How do you grip a surface made mostly of loops? The site on our target, a DUF4325 domain-containing protein, is rich in glycine and proline, with a leucine and a pair of acidic residues among them. With so few large side chains on offer, a binder has to complement the backbone as well. Our binder is a nanobody. The structures and the effects on binding all come from computation, and none has been measured.

Here is the target: MKNIEISVAKDFSPAPGGRFKSQGDHSGEEFRDDILRPKLDIAIRENITLICNLDGCLGYPSSFLDESFGQLGREMKKKGIDILKYMTFISKDEPSLVENIQHYIRDN

And here is the starting nanobody: DVQLQESGGGLVQAGGSLRLSCAASGSISSLKTIGWWRQAPGKEREFVARITKGGKTKLADSVKGRFTISIDSAENTLALQMNRLKPEDTAVYYCFATSDDAYWGQGTQVTVSS

Computed backbone of the complex, before any changes:
Amino acid sequence: MKNIEISVAKDFSPAPGGRFKSQGDHSGEEFRDDILRPKLDIAIRENITLICNLDGCLGYPSSFLDESFGQLGREMKKKGIDILKYMTFISKDEPSLVENIQHYIRDN
Amino acid sequence: DVQLQESGGGLVQAGGSLRLSCAASGSISSLKTIGWWRQAPGKEREFVARITKGGKTKLADSVKGRFTISIDSAENTLALQMNRLKPEDTAVYYCFATSDDAYWGQGTQVTVSS
């Protein structure tokens, strides 16, 4: 089975919002629940890689990253799963973004 | 919270110029990204231009060579210089910023008559 690729800009929004759905559109909570978790569940079940393309967005609020990638990392860690084994990132526009996301996943 | 306020919109003939400004309540230098979106009637929001904290700029292909984005650190404002305007540039222009959260201005109308 081929790896899964998502584009935050194309598959969700080029303008990621804040932390929670209650605070506005295109939140980290919405991205986590509607896009990220379903695709990650498939990647884990099939033992394949979810490729997250981060290019094409205006920018990423820190609360967005923490609530999406960070919270999902915390959730799956409680189940004994390191989500970084199933995810890779493309971030040509801002290479340092990958390290920041990995930090949110690991330190929480 | 960061509050953003746009100004400089208006009516202009095709080929003309406008300069938009966006005033921020906090230091612009502390933001991850600040930039401009636009939305024409009946269309989705369209990226126009942005500046990141490191000073890197990006413009949409549709405005390259016509628009210039800049920050005035002394005045703590973001500017968008729009030259050789076309009717298809008609839209509400929104200032947008990211840091801990995403922030929007109220928008300013730009209308380009043929």
């Amino acid at each position: 089975m081929k790896n899964i690729e998502i584009s935050v800009a194309k598959d969700f929004s080029p303008a990621p919002g804040g932390r929670f759905k209650s605070q506005g559109d295109h939140s980290g909570e919405e991205f986590r629940d509607d896009i990220l978790r379903p695709k990650l569940d498939i990647a884990i079940r099939e033992n394949i890689t979810l490729i997250c393309n981060l290019d094409g967005c205006l920018g990423y609020p820190s609360s967005f990253l923490d609530e999406s990638f960070g919270q999902l990392g915390r959730e799956m860690k409680k189940k004994g799963i390191d989500i970084l084994k199933y995810m890779t990132f493309i971030s040509k526009d801002e290479p340092s973004l990958v390290e920041n996301i990995q930090h949110y996943i690991r330190d929480n | 919270d960061v509050q953003l306020q746009e100004s400089g919109g208006g009516l202009v003939q095709a080929g003309g110029s406008l300069r938009l400004s966006c005033a921020a309540s906090g230091s612009i230098s502390s933001l991850k990204t600040i930039g401009w979106w636009r939305q024409a009637p009946g269309k989705e929001r369209e990226f126009v231009a942005r500046i990141t904290k490191g000073g890197k700029t990006k413009l949409a292909d549709s405005v390259k060579g016509r628009f210039t984005i800049s920050i005035d650190s002394a005045e703590n404002t973001l500017a968008l210089q729009m030259n050789r305007l076309k009717p298809e540039d008609t839209a509400v222009y929104y200032c947008f910023a990211t840091s801990d959260d995403a922030y929007w201005g109220q928008g300013t109308q730009v209308t380009v008559s043929s």

Numbering runs sequentially along each chain, with no antibody scheme, and residues belong to the binder unless I assign them to the target.

At the start, framework residues W37 and F47 join F96 of CDR3 around target L58, while W37 and W104 meet target A15. In CDR3, T98 rests on target G59 and P61, and S99, D100 and D101 hydrogen-bond to target S62, S63 and G18, respectively. K32 in CDR1 bonds to the backbone of target Y60, and K58 in CDR2 forms a salt bridge with target D93. Each trial mutates the best design so far, which I call the parent sequence.

## Trial 1: S29L, T52S, T98I

We begin with S29L, T52S and T98I, which together are predicted to improve binding. Positions 29 and 52 have no stable contact before or after. At 98, isoleucine keeps threonine's packing on target G59 and P61 and extends it to Y60. A larger nonpolar side chain plausibly covers this stretch better, though we cannot divide the credit. All three mutations enter the parent sequence.

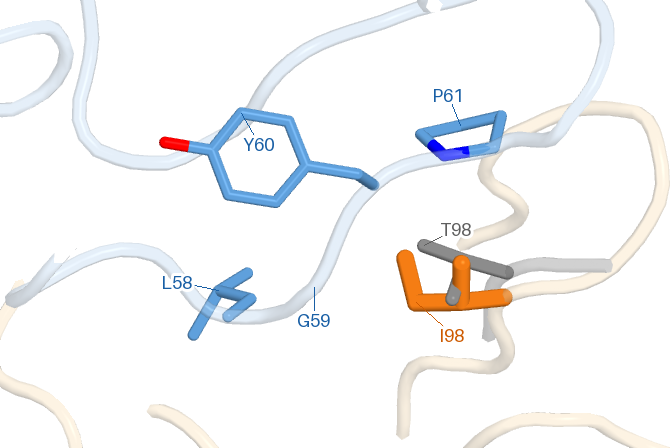
T98I beside target L58, G59, Y60 and P61, with the old side chain gray, the new one orange and target residues blue. Throughout, dashed lines are the polar contacts of just the one model drawn; the text goes by what most predictions agree on, which may be fewer bonds.

## Trial 2: K32E, S99L

The pair K32E and S99L is predicted to boost binding, and both carry forward. Position 32 gives up its hydrogen bond to target Y60, while leucine 99 keeps the same main-chain bond to target S62 that serine makes. The contacts do not explain the gain.

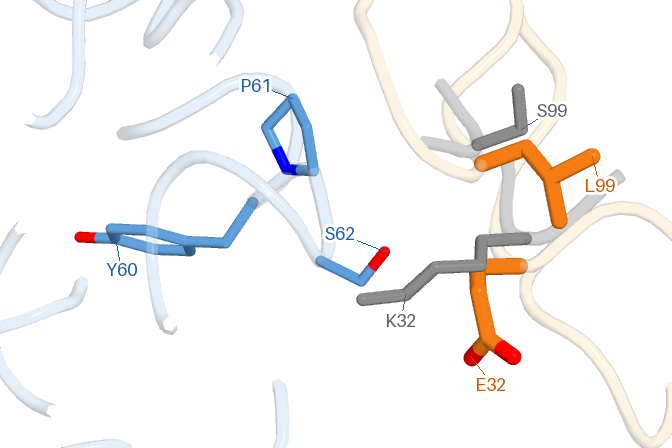
S99L and K32E with target Y60, P61 and S62.

## Trial 3: A102N

With A102N, predicted binding is about the same, so the parent sequence stands. This CDR3 alanine only grazes target P16 and P61, whereas asparagine bonds to the P16 backbone. T33 also gains a bond to the backbone of target L58. But R50 loses its bond to target C57, K58 its salt bridge, and F96 its packing. The gains and losses may cancel.

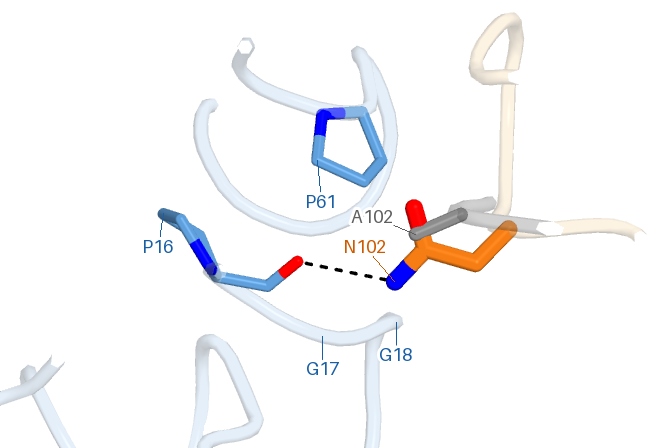
A102N with target P16, G17, G18 and P61.

## Trial 4: I98T, D100E

Combining I98T with D100E is predicted to impair binding, and we keep neither. Glutamate 100 preserves the bonds to target S63, which come from the binder's backbone. Threonine 98 no longer reaches target Y60, and K56 in CDR2 loses its bond to the backbone of target D93. Reduced packing at 98 is a reasonable suspect.

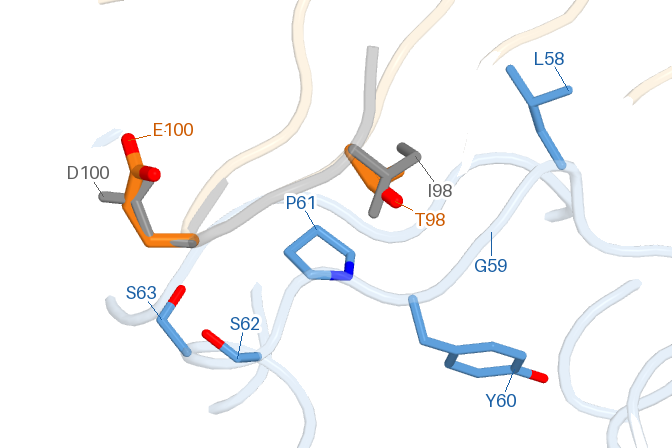
I98T and D100E along target residues L58 through S63.

## Trial 5: R50N, F96I

Next come R50N and F96I, which are predicted to diminish binding sharply. In the parent sequence, which we retain, R50 of CDR2 bonds to the backbone of target C57, and F96 lies against target L58. The mutant cannot be placed reliably on the target, so we have no new contacts to read. Shorter side chains may fail to span either gap.

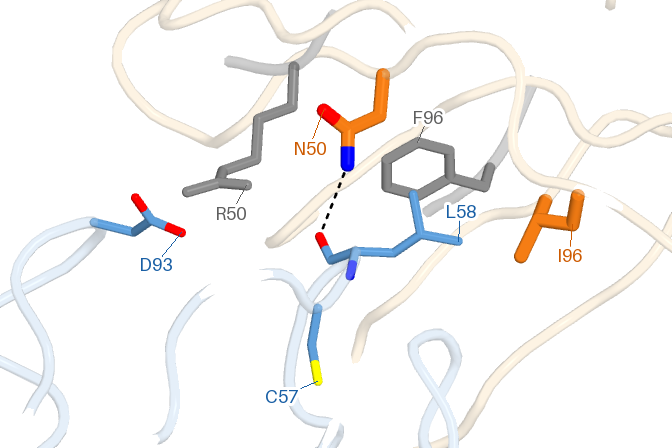
R50N and F96I with target C57, L58 and D93.

## Trial 6: K56R, D100E

K56R with D100E leaves predicted binding essentially unchanged, and neither is adopted. Lysine's bond to the backbone of target D93 gives way to an arginine that merely brushes target K92 through P95. Glutamate 100 again holds target S63 through its main chain. Unless the two effects offset each other, both substitutions seem tolerated.

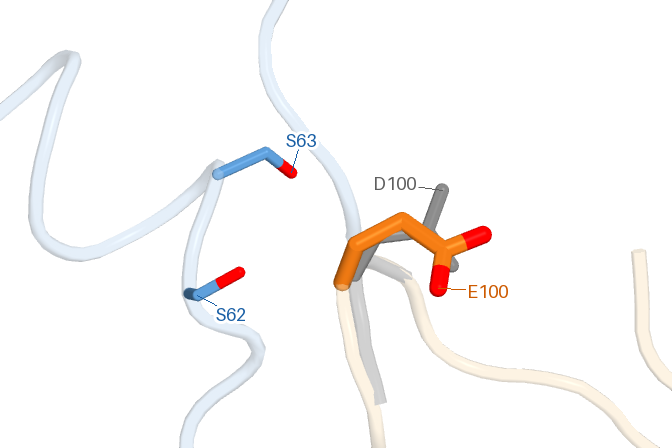
D100E beside target S62 and S63.

## Trial 7: R50I

On its own, R50I is predicted to impair binding, so arginine stays. Isoleucine packs against target L58, but its side chain cannot donate arginine's hydrogen bond to the backbone of target C57. Elsewhere, T33 gains a bond to target L58 and K58 loses its salt bridge. I infer that nonpolar contact alone cannot replace a long hydrogen-bond donor here.

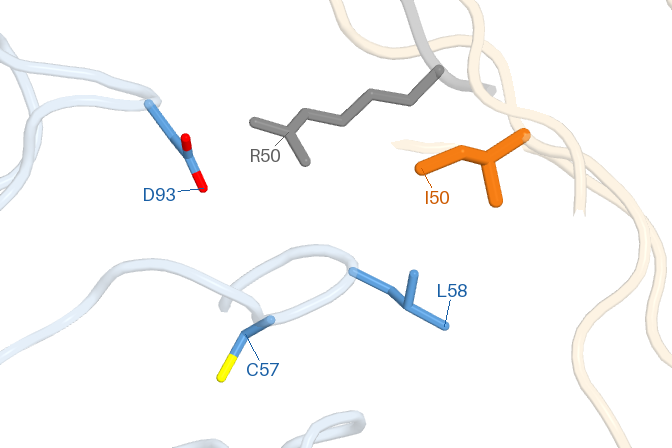
R50I with target C57, L58 and D93.

## Trial 8: D100E, D101A

Making D100E and D101A together is predicted to diminish binding greatly, and both are dropped. Aspartate 101 bonds to the backbone of target G18, while alanine only skims target G18 and P61. Position 100 still bonds to target S63 but loses the backbone-to-backbone link. Since D100E keeps that link in earlier trials, removing D101 may be what unsettles the loop.

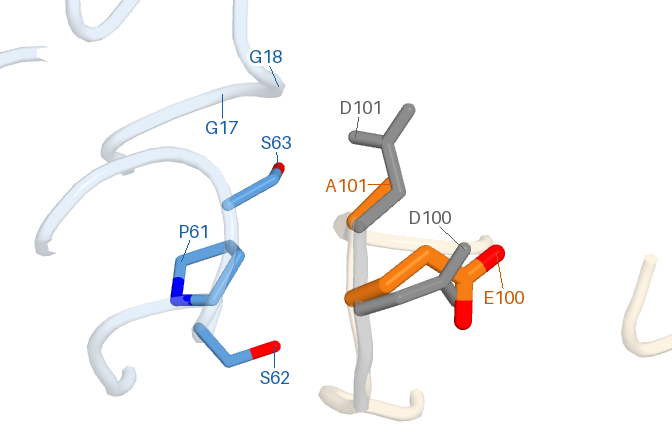
D100E and D101A with target G17, G18, P61, S62 and S63.

## Trial 9: L99H

For L99H, the prediction is no real change in binding, and leucine remains. Histidine makes the same main-chain bond to target S62. That fits a contact that does not use the side chain, since serine, leucine and histidine all support it.

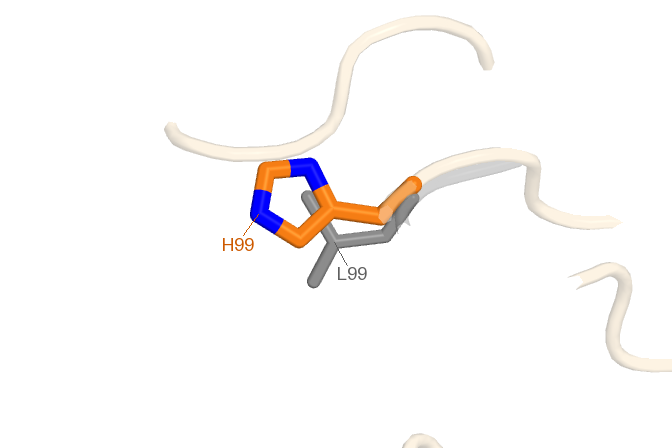
L99H, with no target residue near enough to be drawn.

## Trial 10: L29S, S52T, I98T

L29S, S52T and I98T reverse our first trial and are predicted to impair binding. Position 29 still has no stable contact. In the current parent sequence, however, S52 of CDR2 bonds to target E94, which threonine scarcely reaches. Threonine 98 again loses target Y60. Either loss could matter, and we leave the parent sequence alone.

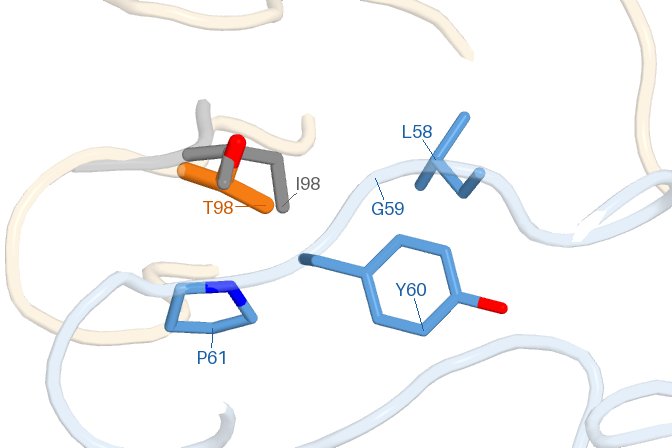
I98T with target L58, G59, Y60 and P61.

## Trial 11: F96L, D101L

Now take F96L and D101L, a pair predicted to impair binding severely. They remove an aromatic ring from beside target L58 and a carboxylate that bonds to target G18. No trustworthy arrangement of the complex emerges, so the cause stays uncertain, although leucine's side chain cannot accept a hydrogen bond. Both are discarded.

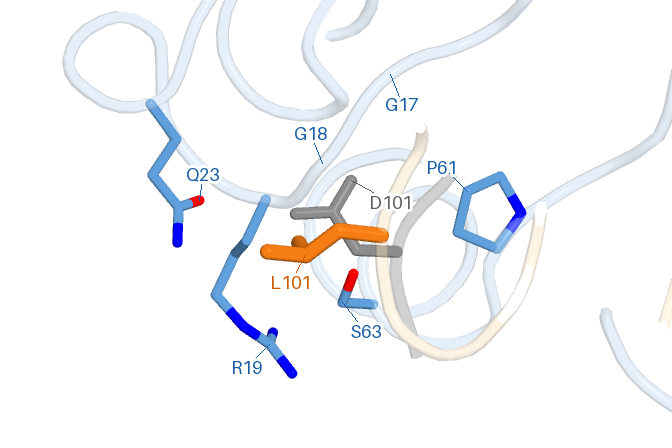
D101L with target G17, G18, R19, Q23, P61 and S63.

## Trial 12: I98T, L99D

I98T plus L99D is predicted to diminish binding steeply and is set aside. Threonine 98 packs only on target P61, and aspartate 99 loses the main-chain bond to target S62. The changes spread: F47 leaves target L58, K56 loses its bond to target D93, A102 settles on target G17, and R50 trades target C57 for a salt bridge with target E94. I98T is less disruptive in its other combinations, so a negative charge at 99 may be shifting the interface.

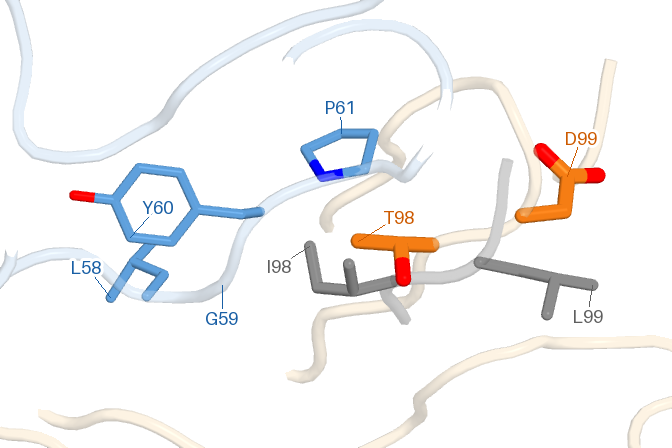
I98T and L99D with target L58, G59, Y60 and P61.

## Trial 13: T33A, G54S

Together, T33A and G54S are predicted to improve binding, and they join the parent sequence. Position 33 in CDR1 only grazes target L58 either way. Serine 54 adds a hydrogen bond to target E94, where glycine has no stable contact. R50 and K58 now pack against target L58, and K56 against target D93. Meanwhile, the K58 salt bridge, the F96 packing and the D101 bond to target G18 disappear. A closer fit of CDR2 may outweigh those losses, but neither mutation is tested alone.

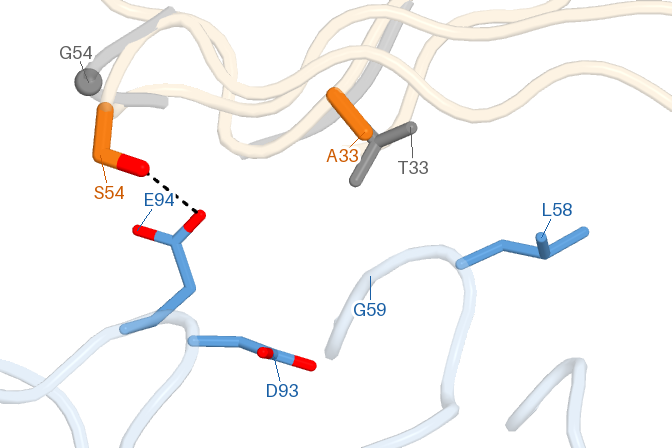
G54S and T33A with target L58, G59, D93 and E94, the old binder laid onto the new pose.

## Trial 14: A102N

We return to A102N, and this time it is predicted to boost binding strongly, so it carries forward. Alanine's glancing contact with target P61 is replaced by a hydrogen bond to the backbone of target P16. We saw that bond in trial 3, but now nothing is lost elsewhere, which may explain the difference. A mutation's value depends on the sequence around it.

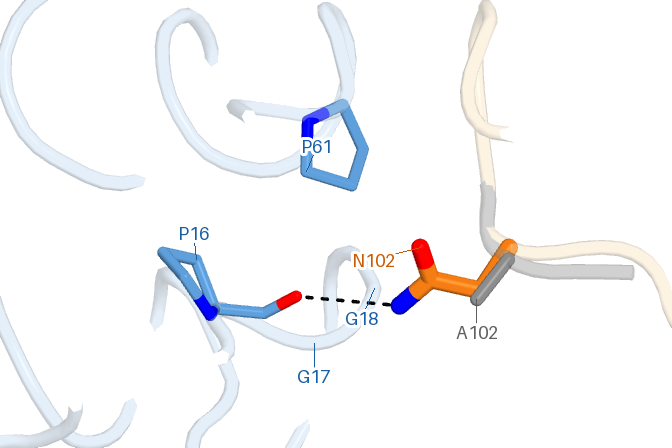
A102N beside target P16, G17, G18 and P61.

## Trial 15: R50T, S52A

R50T combined with S52A is predicted to impair binding markedly, and neither is kept. Threonine 50 still packs on target L58 but lacks arginine's bonds to the backbone of target C57 and L58. Alanine 52 has no hydroxyl to offer target E94. K56 and K58 also lose their packing, suggesting that CDR2 loosens as a whole.

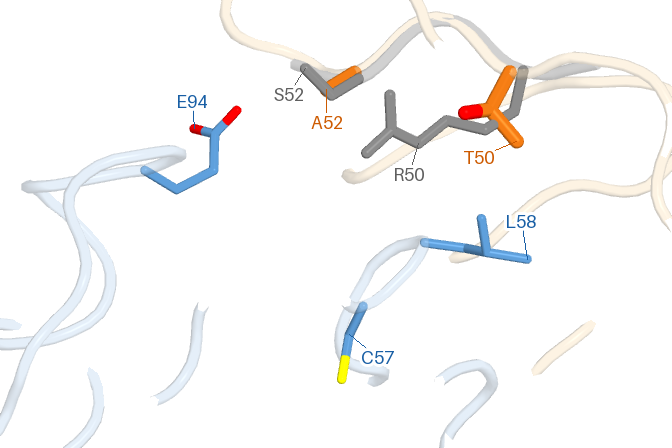
R50T and S52A with target C57, L58 and E94.

## Trial 16: R50T, D100E

Pairing R50T with D100E is predicted to diminish binding, so the parent sequence holds. Threonine 50 loses the backbone bonds and hardly meets target L58, while K58 swaps its packing there for a bond to target C57. Position 100 keeps its bonds to target S63. Losing arginine is the likelier cause, and retaining S52 may be why the drop is smaller than in trial 15.

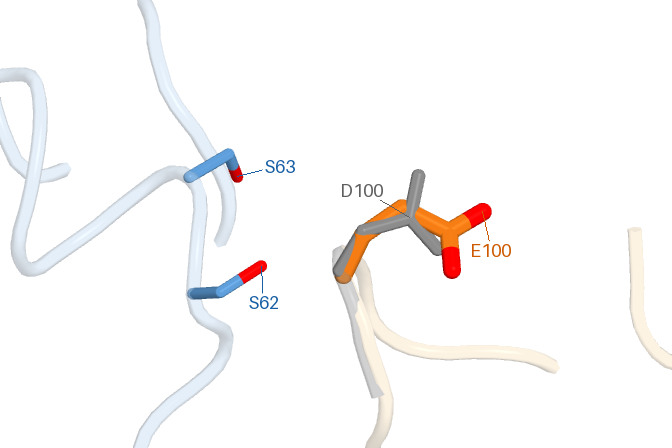
D100E with target S62 and S63.

## What this target asks of a binder

The best design comes from trial 14 and is predicted to bind far better than the start, with a confidently modelled interface. It carries S29L, K32E, T33A, T52S, G54S, T98I, S99L and A102N.

Here is its sequence: DVQLQESGGGLVQAGGSLRLSCAASGSILSLEAIGWWRQAPGKEREFVARISKSGKTKLADSVKGRFTISIDSAENTLALQMNRLKPEDTAVYYCFAILDDNYWGQGTQVTVSS

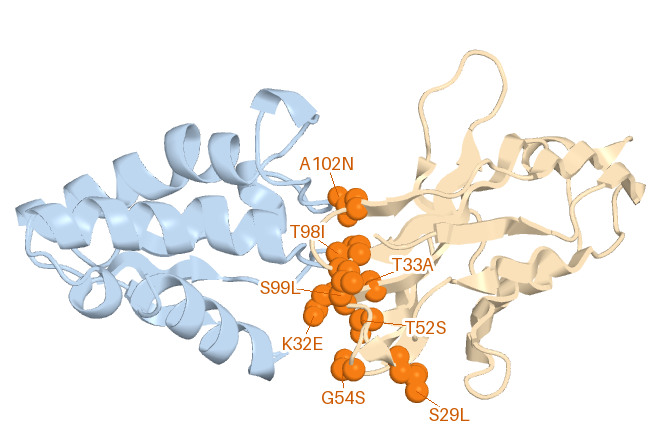
The whole final complex, with the target pale blue, the binder pale orange and side chains that differ from the start as orange spheres.

The predictions favor a binder that surrounds target L58 and hydrogen-bonds to the exposed backbone nearby. Aromatic W37 and F47 pack on that leucine alongside the long chains of R50 and K58. In CDR2, they favor arginine at 50 to reach the backbone of target C57 and L58, and small hydroxyl side chains at 52 and 54 for target E94, with K56 against target D93.

In CDR3, they favor nonpolar isoleucine at 98 across target G59 to P61 and, in this final setting, asparagine at 102 for the backbone of target P16. Positions 99 and 100 hold target S62 and S63 through their main chains and allow some variety.

The predictions argue against shortening R50, returning to threonine at 98 or placing aspartate at 99. They also counsel against aliphatic replacements for F96 and D101, even though neither keeps a steady contact in the final design. Apart from R50I, these warnings rest on combined mutations, so hold them as inferences.